The target, the flagellar secretion chaperone FliS from Pseudomonadota: MANKRRGANAYRSVGVSSTVPYSDSMQLIQLLFNGLVETLATAEGHFSRNDIEGKGASIERALKILGGLQSSLNFEDGKELARNLSDIYDYASRQLLKANISNNIDIIREVKSLIVEIDSAWQTLPTAINQRSVSMAS

The starting design, an 88-residue minibinder: PSEEYMELLGKVIMQLGELLREEGVDKEYFQKIMAMFAPMLVRAAPKEDLDFLERVINEVLEKSEVYSEEDKEFVRETFKKLKKEKLQ

Computed backbone of the complex, before any changes:
């Protein structure tokens, strides 16, 4: 009945109740963002050491995480947010391929910065929703 | 950061703010969150690109069916203030 928590529904979920499923889905997405940030930091290290094999491996892993995030989007319920997230994942993927071909560490740093900013904003959603529930109870 | 980077970031951040209001987050708490997001956006943009970022933000505000006119004014004024401070 509720809006299905549009933010949580930007990704497919497997929950069994409206309260628990959207919270768990947000946490799962946060874990995927954190994993991506960690992988990009690893890639940055390989670029700085000119480690060709490590660079390629870490870019491949980052692309796989981005692919998973991309394929998890729910465009029917997520609307414009899902489309904007799709565009971010596409941009990040294109930039990672470019960074690898050009050996350009600055592009890795740019992609990492973008993901960190979105992760930071995404982290506010569970707290804000809990505050809404408290406000409504008063 | 490219114009594409800033456009994508600005759009997503504004859409997250829209989601908060759609989920029923009250005006006071929404303003607190957006006051936290706006500096993130301003830090991301070089001085010469602040006008572009402002246009992206205003486009999302203009198209929104969720943001109230008060919400739109708060976001516009917050960004305008931060832009002025960075340009000083």

The site was a largely helical face of FliS, where the hydrophobic Leu81, Ile88, Leu114, Ile118 and Leu125 sat among polar residues such as Asn84, Arg94 and Glu117. The binder laid its first helix along this face, with support from its second. All structures and binding outcomes here were computed, and none was measured. Each mutant was built on the baseline, the best design up to that point, and every swap was in the binder.

The first mutant was Ser2Tyr/Lys11Asn/Gly24Leu. Ser2 had hydrogen-bonded to the target's Tyr91, while Lys11 and Gly24 only grazed its Asn84 and Arg132. On a quick pass, the trio seemed to hurt predicted binding badly. No reliable pose emerged. Glycine allows loop conformations that leucine resists, so position 24 was a suspect, though the swaps could not be separated.

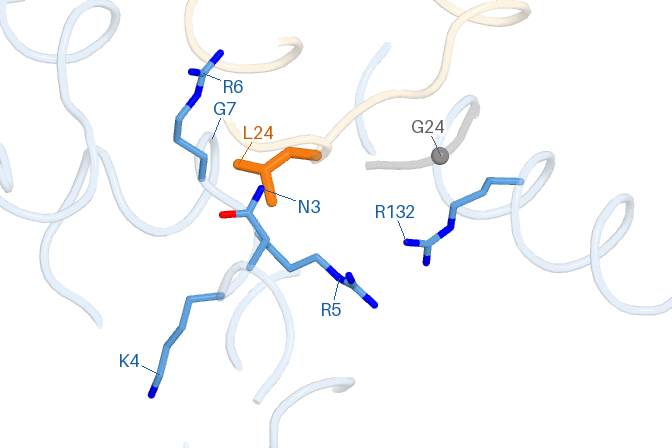
Gly24Leu overlaid on the earlier pose near target Arg6 and Arg132, with the old side chain gray, the new one orange and target residues blue. Throughout, dashed lines are the polar contacts of just the one model drawn; only those that persist from model to model count as bonds in the text.

Leu19Phe enlarged a first-helix residue that lay against the target's Arg6, Gly7 and Leu125. With this swap, predicted binding went down. The complex could not be modelled with confidence, so any idea that the ring fitted poorly in this particular background remained a guess.

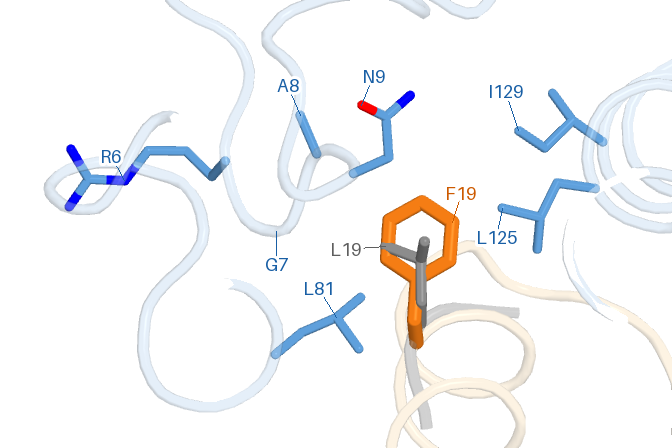
Leu19Phe with target Arg6, Gly7 and Leu125.

Tyr29Lys replaced a second-helix ring that rested on the target's Ala128. In a word, the prediction was better. Lys29 hydrogen-bonded to the target's Gln131, and the binder's Val12 and Gln15 picked up target Leu85 and Leu81. A flexible, polar side chain may have suited this edge of the site and let the first helix settle in. The mutant became the baseline.

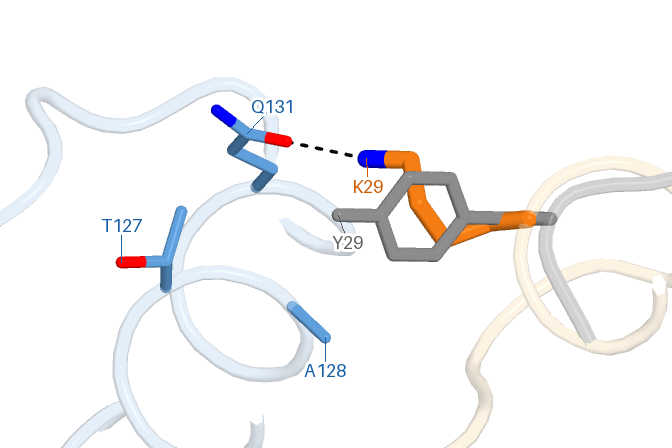
Tyr29Lys with target Ala128 and Gln131.

In Glu4Lys/Leu16Ala/Leu20Ile, Glu4 had touched the target's Tyr91 and formed a salt bridge with its Arg94. Leu16 had nestled among target Leu81, Ala121 and Trp122, and Leu20 against Leu125. Predicted affinity was sharply reduced, with no trustworthy pose. Placing a positive charge beside arginine and shrinking a central hydrophobic residue were both plausible causes.

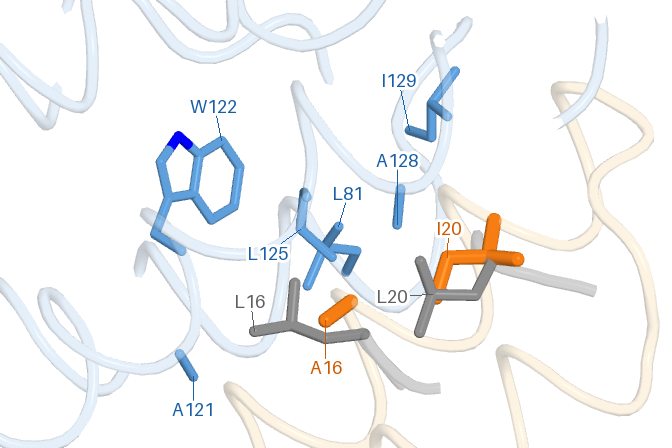
Leu16Ala and Leu20Ile overlaid on the earlier pose, with target Leu81, Ala121, Trp122 and Leu125.

Leu16Met/Phe37Tyr changed the same central leucine, along with a second-helix ring that sat on the target's Ala121. The computed result was a gain over the baseline. Met16 kept target Ala121 and Trp122 and traded Leu81 for Leu125, while Tyr37 added hydrogen bonds to Thr124 and the backbone of Ala121. Methionine's flexibility, the new hydroxyl or both could have helped. Both swaps were carried forward.

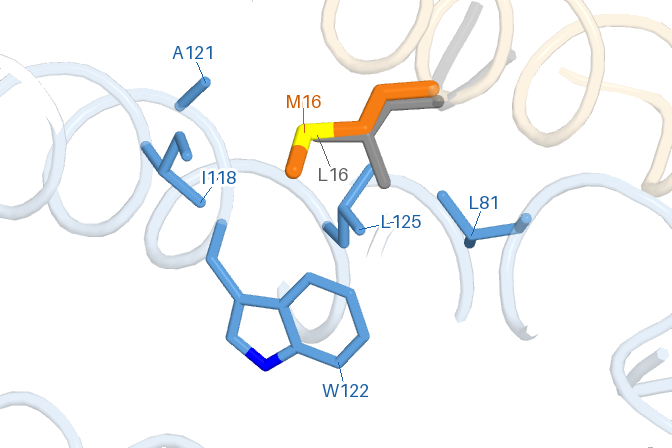
Leu16Met with target Leu81, Ala121, Trp122 and Leu125.

Leu19His altered a leucine that by now leaned on the target's Ile129. In simulations, this mutant bound far less favorably than the baseline and found no dependable pose. A polar imidazole was probably a poor partner for the hydrophobic surface there.

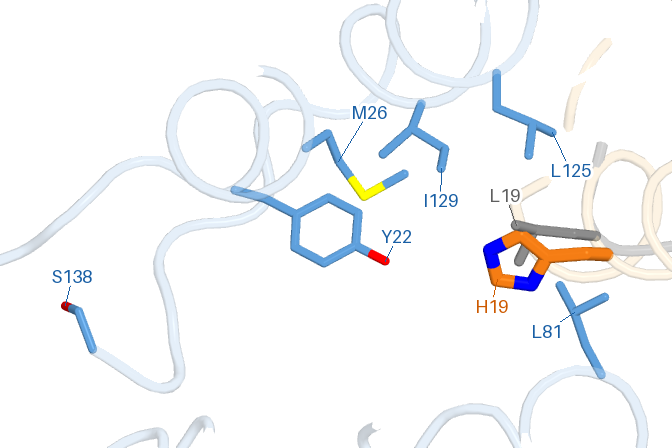
Leu19His with target Leu81, Leu125 and Ile129.

Next came Val25Pro/Lys29Phe/Tyr37Asn. Val25 and Lys29 both touched the target's Ala128, Lys29 also bonded to its Gln131, and Tyr37 engaged its Ala121 and Thr124. At first look, the set seemed very damaging to predicted binding. The pose was too uncertain to read, but the swaps constrained a loop, removed a polar contact and discarded the ring at 37, any of which might have mattered.

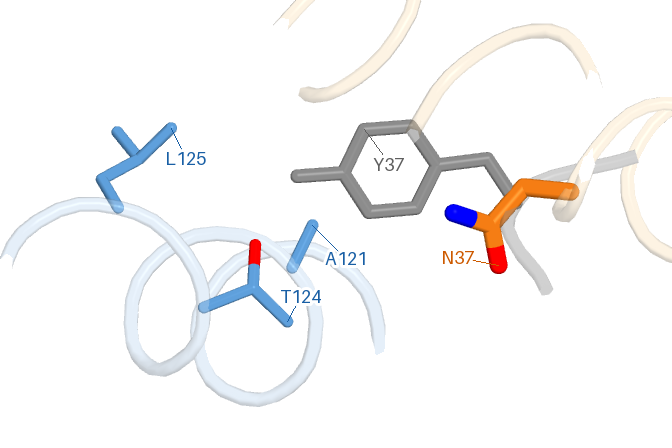
Tyr37Asn overlaid on the earlier pose, with target Ala121, Thr124 and Leu125.

Tyr5Arg/Glu23Ala/Tyr37Phe spanned the interface. Tyr5 had lain against the target's Tyr91, Glu110 and Leu114, hydrogen-bonding to Ser113 and the Leu114 backbone. Glu23 had touched target Ile129, and Tyr37 had bonded to Ala121 and Thr124. Predicted binding dropped a long way. Arg5 and Phe37 still packed against the target but made no hydrogen bonds, Ala23 had no lasting contact, and the binder's Val25 left target Ala128. A new contact between binder Leu9 and target Glu117 apparently could not offset those combined losses.

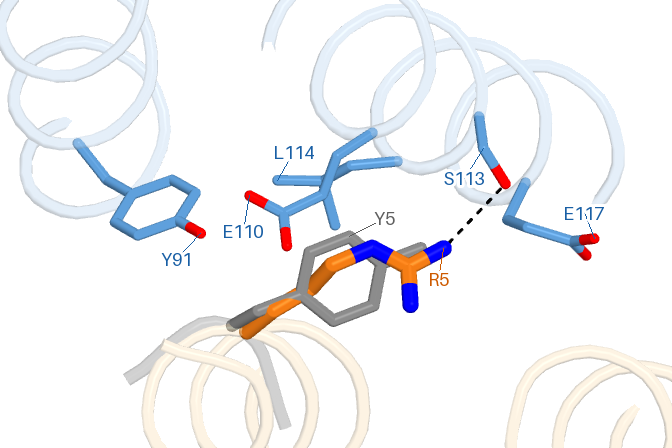
Tyr5Arg with target Tyr91, Glu110, Ser113 and Leu114.

Leu19Lys/Glu23Pro/Asp26Ser changed two residues that met the target's Ile129, plus a loop aspartate with no regular partner. The computed verdict was much worse, and no convincing pose formed. Lysine brought a charge to a hydrophobic patch, and proline may have disrupted the end of the first helix.

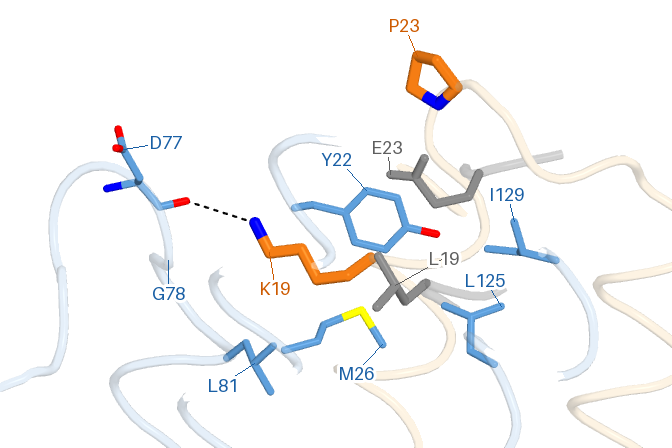
Leu19Lys and Glu23Pro with target Leu81, Leu125 and Ile129.

Glu4Asp/Gly24Tyr shortened the acid that paired with the target's Arg94 and replaced the loop glycine near its Arg132. Expected affinity fell steeply, again without a reliable pose. Aspartate might have lacked the reach for the salt bridge, or the loop might have needed glycine, which had now been removed in two poorly ranked mutants.

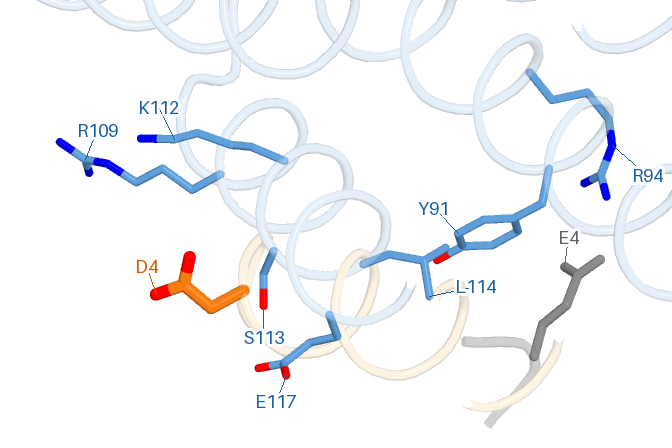
Glu4Asp overlaid on the earlier pose, with target Tyr91 and Arg94.

Leu19Ala cut the side chain touching the target's Ile129 back to a methyl group. The prediction was a large loss relative to the baseline, with the binder's placement uncertain. Together with the histidine result, this lone swap suggested that position 19 needed substantial hydrophobic bulk.

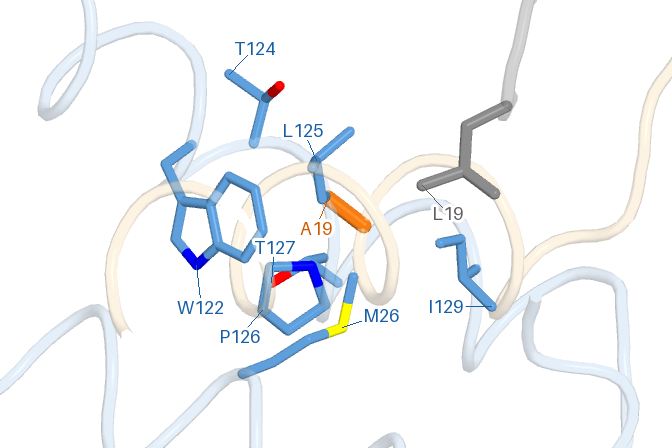
Leu19Ala overlaid on the earlier pose, with target Met26, Leu125 and Ile129.

Asp26Ser was then tried alone, at a loop position that had no sustained contact with FliS. The modelled mutant bound about as favorably as the baseline and was not kept. Serine stayed clear of the target too, which pointed to Leu19Lys or Glu23Pro as the trouble in the earlier triple.

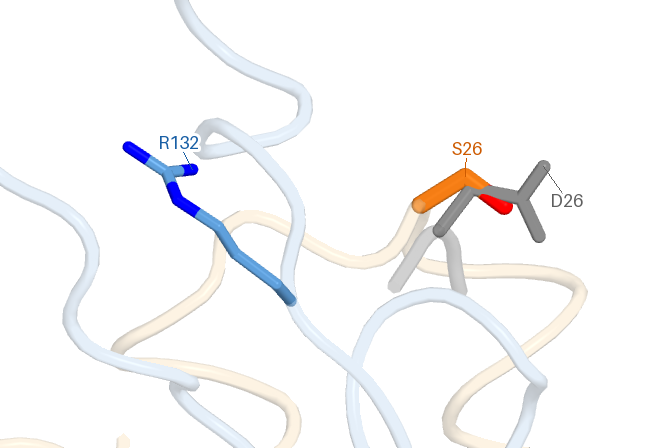
Asp26Ser with target Arg132.

In Ser2Tyr/Leu19Trp/Glu23Leu, Ser2 had been brushing the target's Tyr91 and Glu110, while Leu19 and Glu23 flanked its Ile129. A quick pass suggested serious harm to predicted binding, and gave no pose worth trusting. Tryptophan may have been too big for position 19, although Ser2Tyr had also appeared in an earlier large loss.

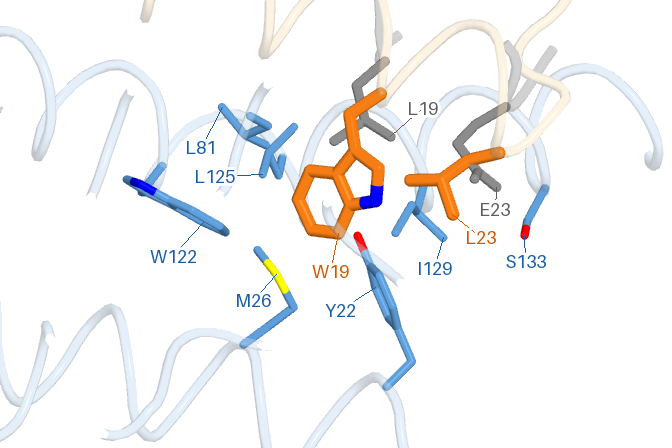
Leu19Trp and Glu23Leu with target Tyr22, Met26, Leu125 and Ile129.

Met14Leu/Gln15Thr/Leu19Phe reworked the first helix. Met14 had no steady partner, Gln15 lay on the target's Glu80 and Leu81, and Leu19 on its Ile129. Predicted binding went up, and all three swaps joined the baseline. Leu14 stayed off the target. Thr15 kept glutamine's contacts and hydrogen-bonded to target Asn84, as did the backbone of binder Lys11, while Phe19 settled against target Tyr22, Leu81 and Leu125.

Leu19Phe alone had lowered the prediction in the starting design, so its value seemed to depend on context. The shorter residue at 15, one helical turn away, may have made room for the ring, but the swaps adopted in between could also have contributed.

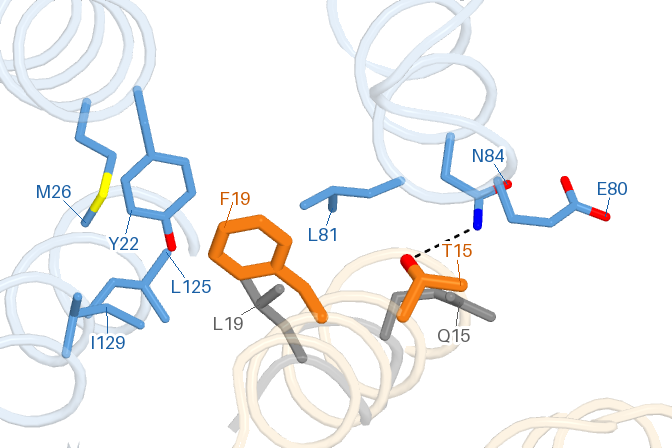
Leu19Phe and Gln15Thr with target Tyr22, Glu80, Leu81, Asn84 and Leu125.

Tyr37Phe removed only the hydroxyl from a residue that hydrogen-bonded to the target's Thr124 and Ala121 backbone. Summed up in a word, the prediction was worse. Phe37 still rested on both residues, but the hydrogen bonds were gone and the binder's Lys29 slipped off target Ala128. In this background, the hydroxyl appeared to be useful.

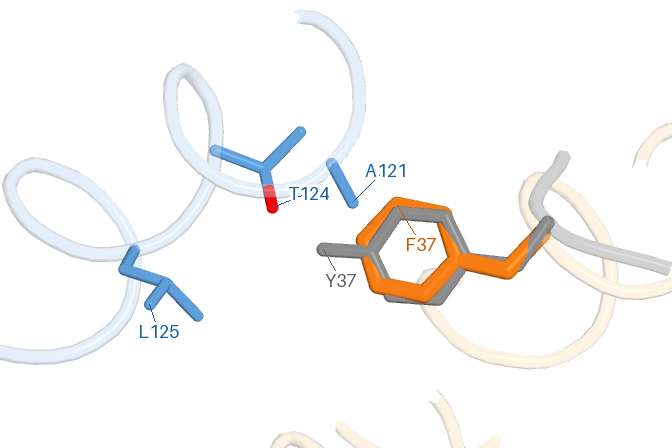
Tyr37Phe with target Ala121, Thr124 and Leu125.

Ile33Thr/Tyr37Phe paired that swap with a change to an isoleucine that skimmed the target's Thr124 and Ala128. Predicted affinity was essentially unchanged, so the baseline stood. Thr33 was just as peripheral and Phe37 again lacked the hydrogen bonds, but the binder's Leu20 and Val25 gained contact with target Ile129. That extra packing may have compensated.

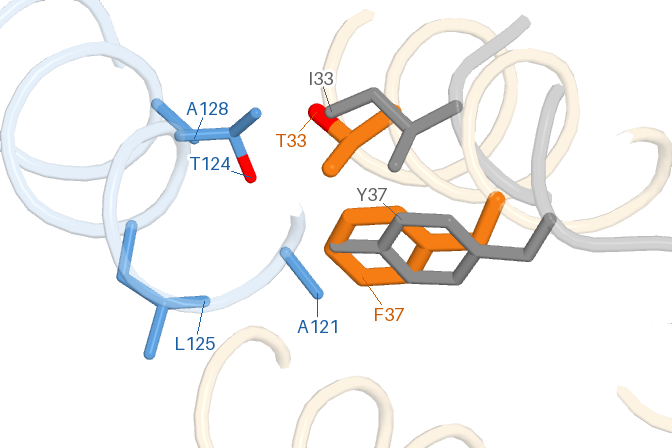
Tyr37Phe and Ile33Thr with target Ala121, Thr124 and Ala128.

Tyr37Phe/Pro39Ala/Asp49Leu combined the same removal of the hydroxyl with swaps in the second and third helices, at residues that made no steady contact with FliS. The calculation showed a gain over the baseline, and all three were kept. The contacts did not explain it: Phe37 touched only target Ala121, Ala39 and Leu49 stayed off the target, and binder Ser2 lost a hydrogen bond to target Tyr91. Since Tyr37Phe alone had been a loss, the benefit presumably involved one or both of the other swaps. Replacing proline with alanine, for instance, can steady a helix.

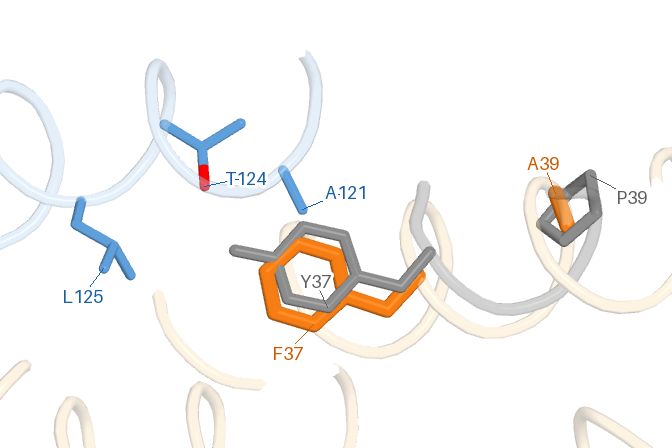
Tyr37Phe and Pro39Ala with target Ala121, Thr124 and Leu125.

Ser2Glu/Glu4Asp changed a serine that lightly touched the target's Tyr91 and Glu110, and the glutamate that lay on Tyr91 and paired with Arg94. In simulations, this mutant bound much less favorably than the baseline. Asp4 lost the salt bridge and hardly reached Tyr91, while Glu2 sat near the like-charged Glu110. Binder Ile33 gained contact with target Thr124, to little avail. A shortened reach and charge repulsion were both likely contributors.

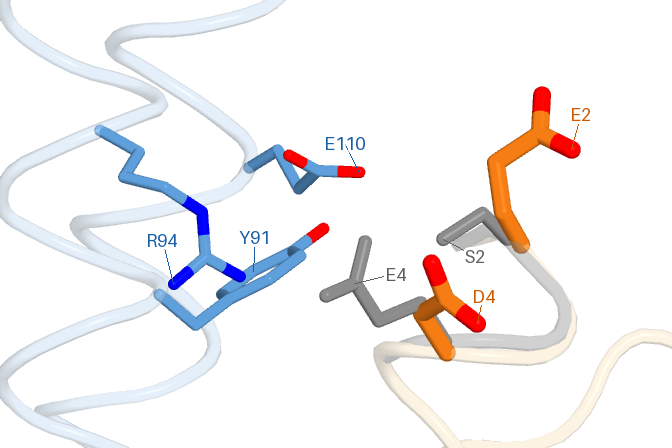
Glu4Asp and Ser2Glu with target Tyr91, Arg94 and Glu110.

The best design overall was therefore the baseline that emerged from Tyr37Phe/Pro39Ala/Asp49Leu. With position 37 back to phenylalanine, it differed from the start by Met14Leu/Gln15Thr/Leu16Met/Leu19Phe/Tyr29Lys/Pro39Ala/Asp49Leu. Its predicted binding was far better than the starting design's, and its interface was modelled with confidence.

The final sequence: PSEEYMELLGKVILTMGEFLREEGVDKEKFQKIMAMFAAMLVRAAPKELLDFLERVINEVLEKSEVYSEEDKEFVRETFKKLKKEKLQ

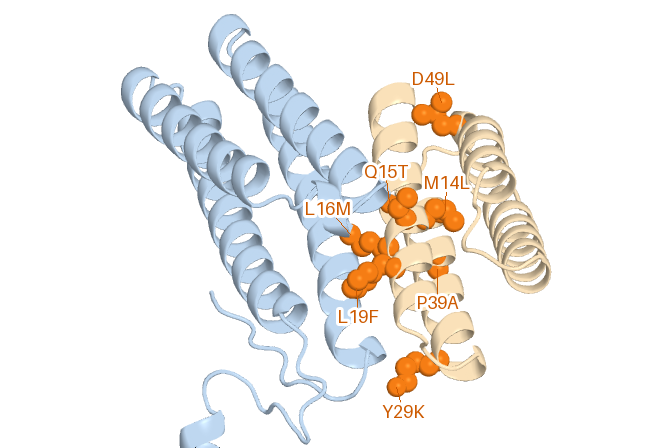
The final complex, with the target pale blue, the binder pale orange and side chains that differ from the start as orange spheres.

For this face of FliS, the predictions favored a first helix with a hydrophobic stripe and polar anchors. At one end, binder Glu4 reached target Arg94, and Tyr5 packed on Leu114 while hydrogen-bonding to Ser113. Every mutant that changed either was predicted to be far worse, though each carried other swaps too. Binder Leu8, Leu9 and Val12, never varied, covered target Ile88, Leu114 and Ile118. Further along, the favored combination was a small polar Thr15 by target Asn84, a flexible hydrophobic Met16 against Trp122, and leucine or, in the right context, phenylalanine at 19. In the final model, that ring met target Met26, Leu125 and Ile129.

On the second helix, the predictions preferred lysine to tyrosine at 29, beside target Ala128, although its bond to Gln131 was absent from the final model. They also favored an aromatic ring at 37 over target Ala121, with a hydroxyl that helped in one setting and was dispensable in others. The clearest things to avoid were alanine and histidine at 19. On evidence from combined swaps, the predictions also argued against lysine or tryptophan there, alanine at 16, a shorter or positive residue at 4, tyrosine or glutamate at 2, and replacing Glu23 or Gly24.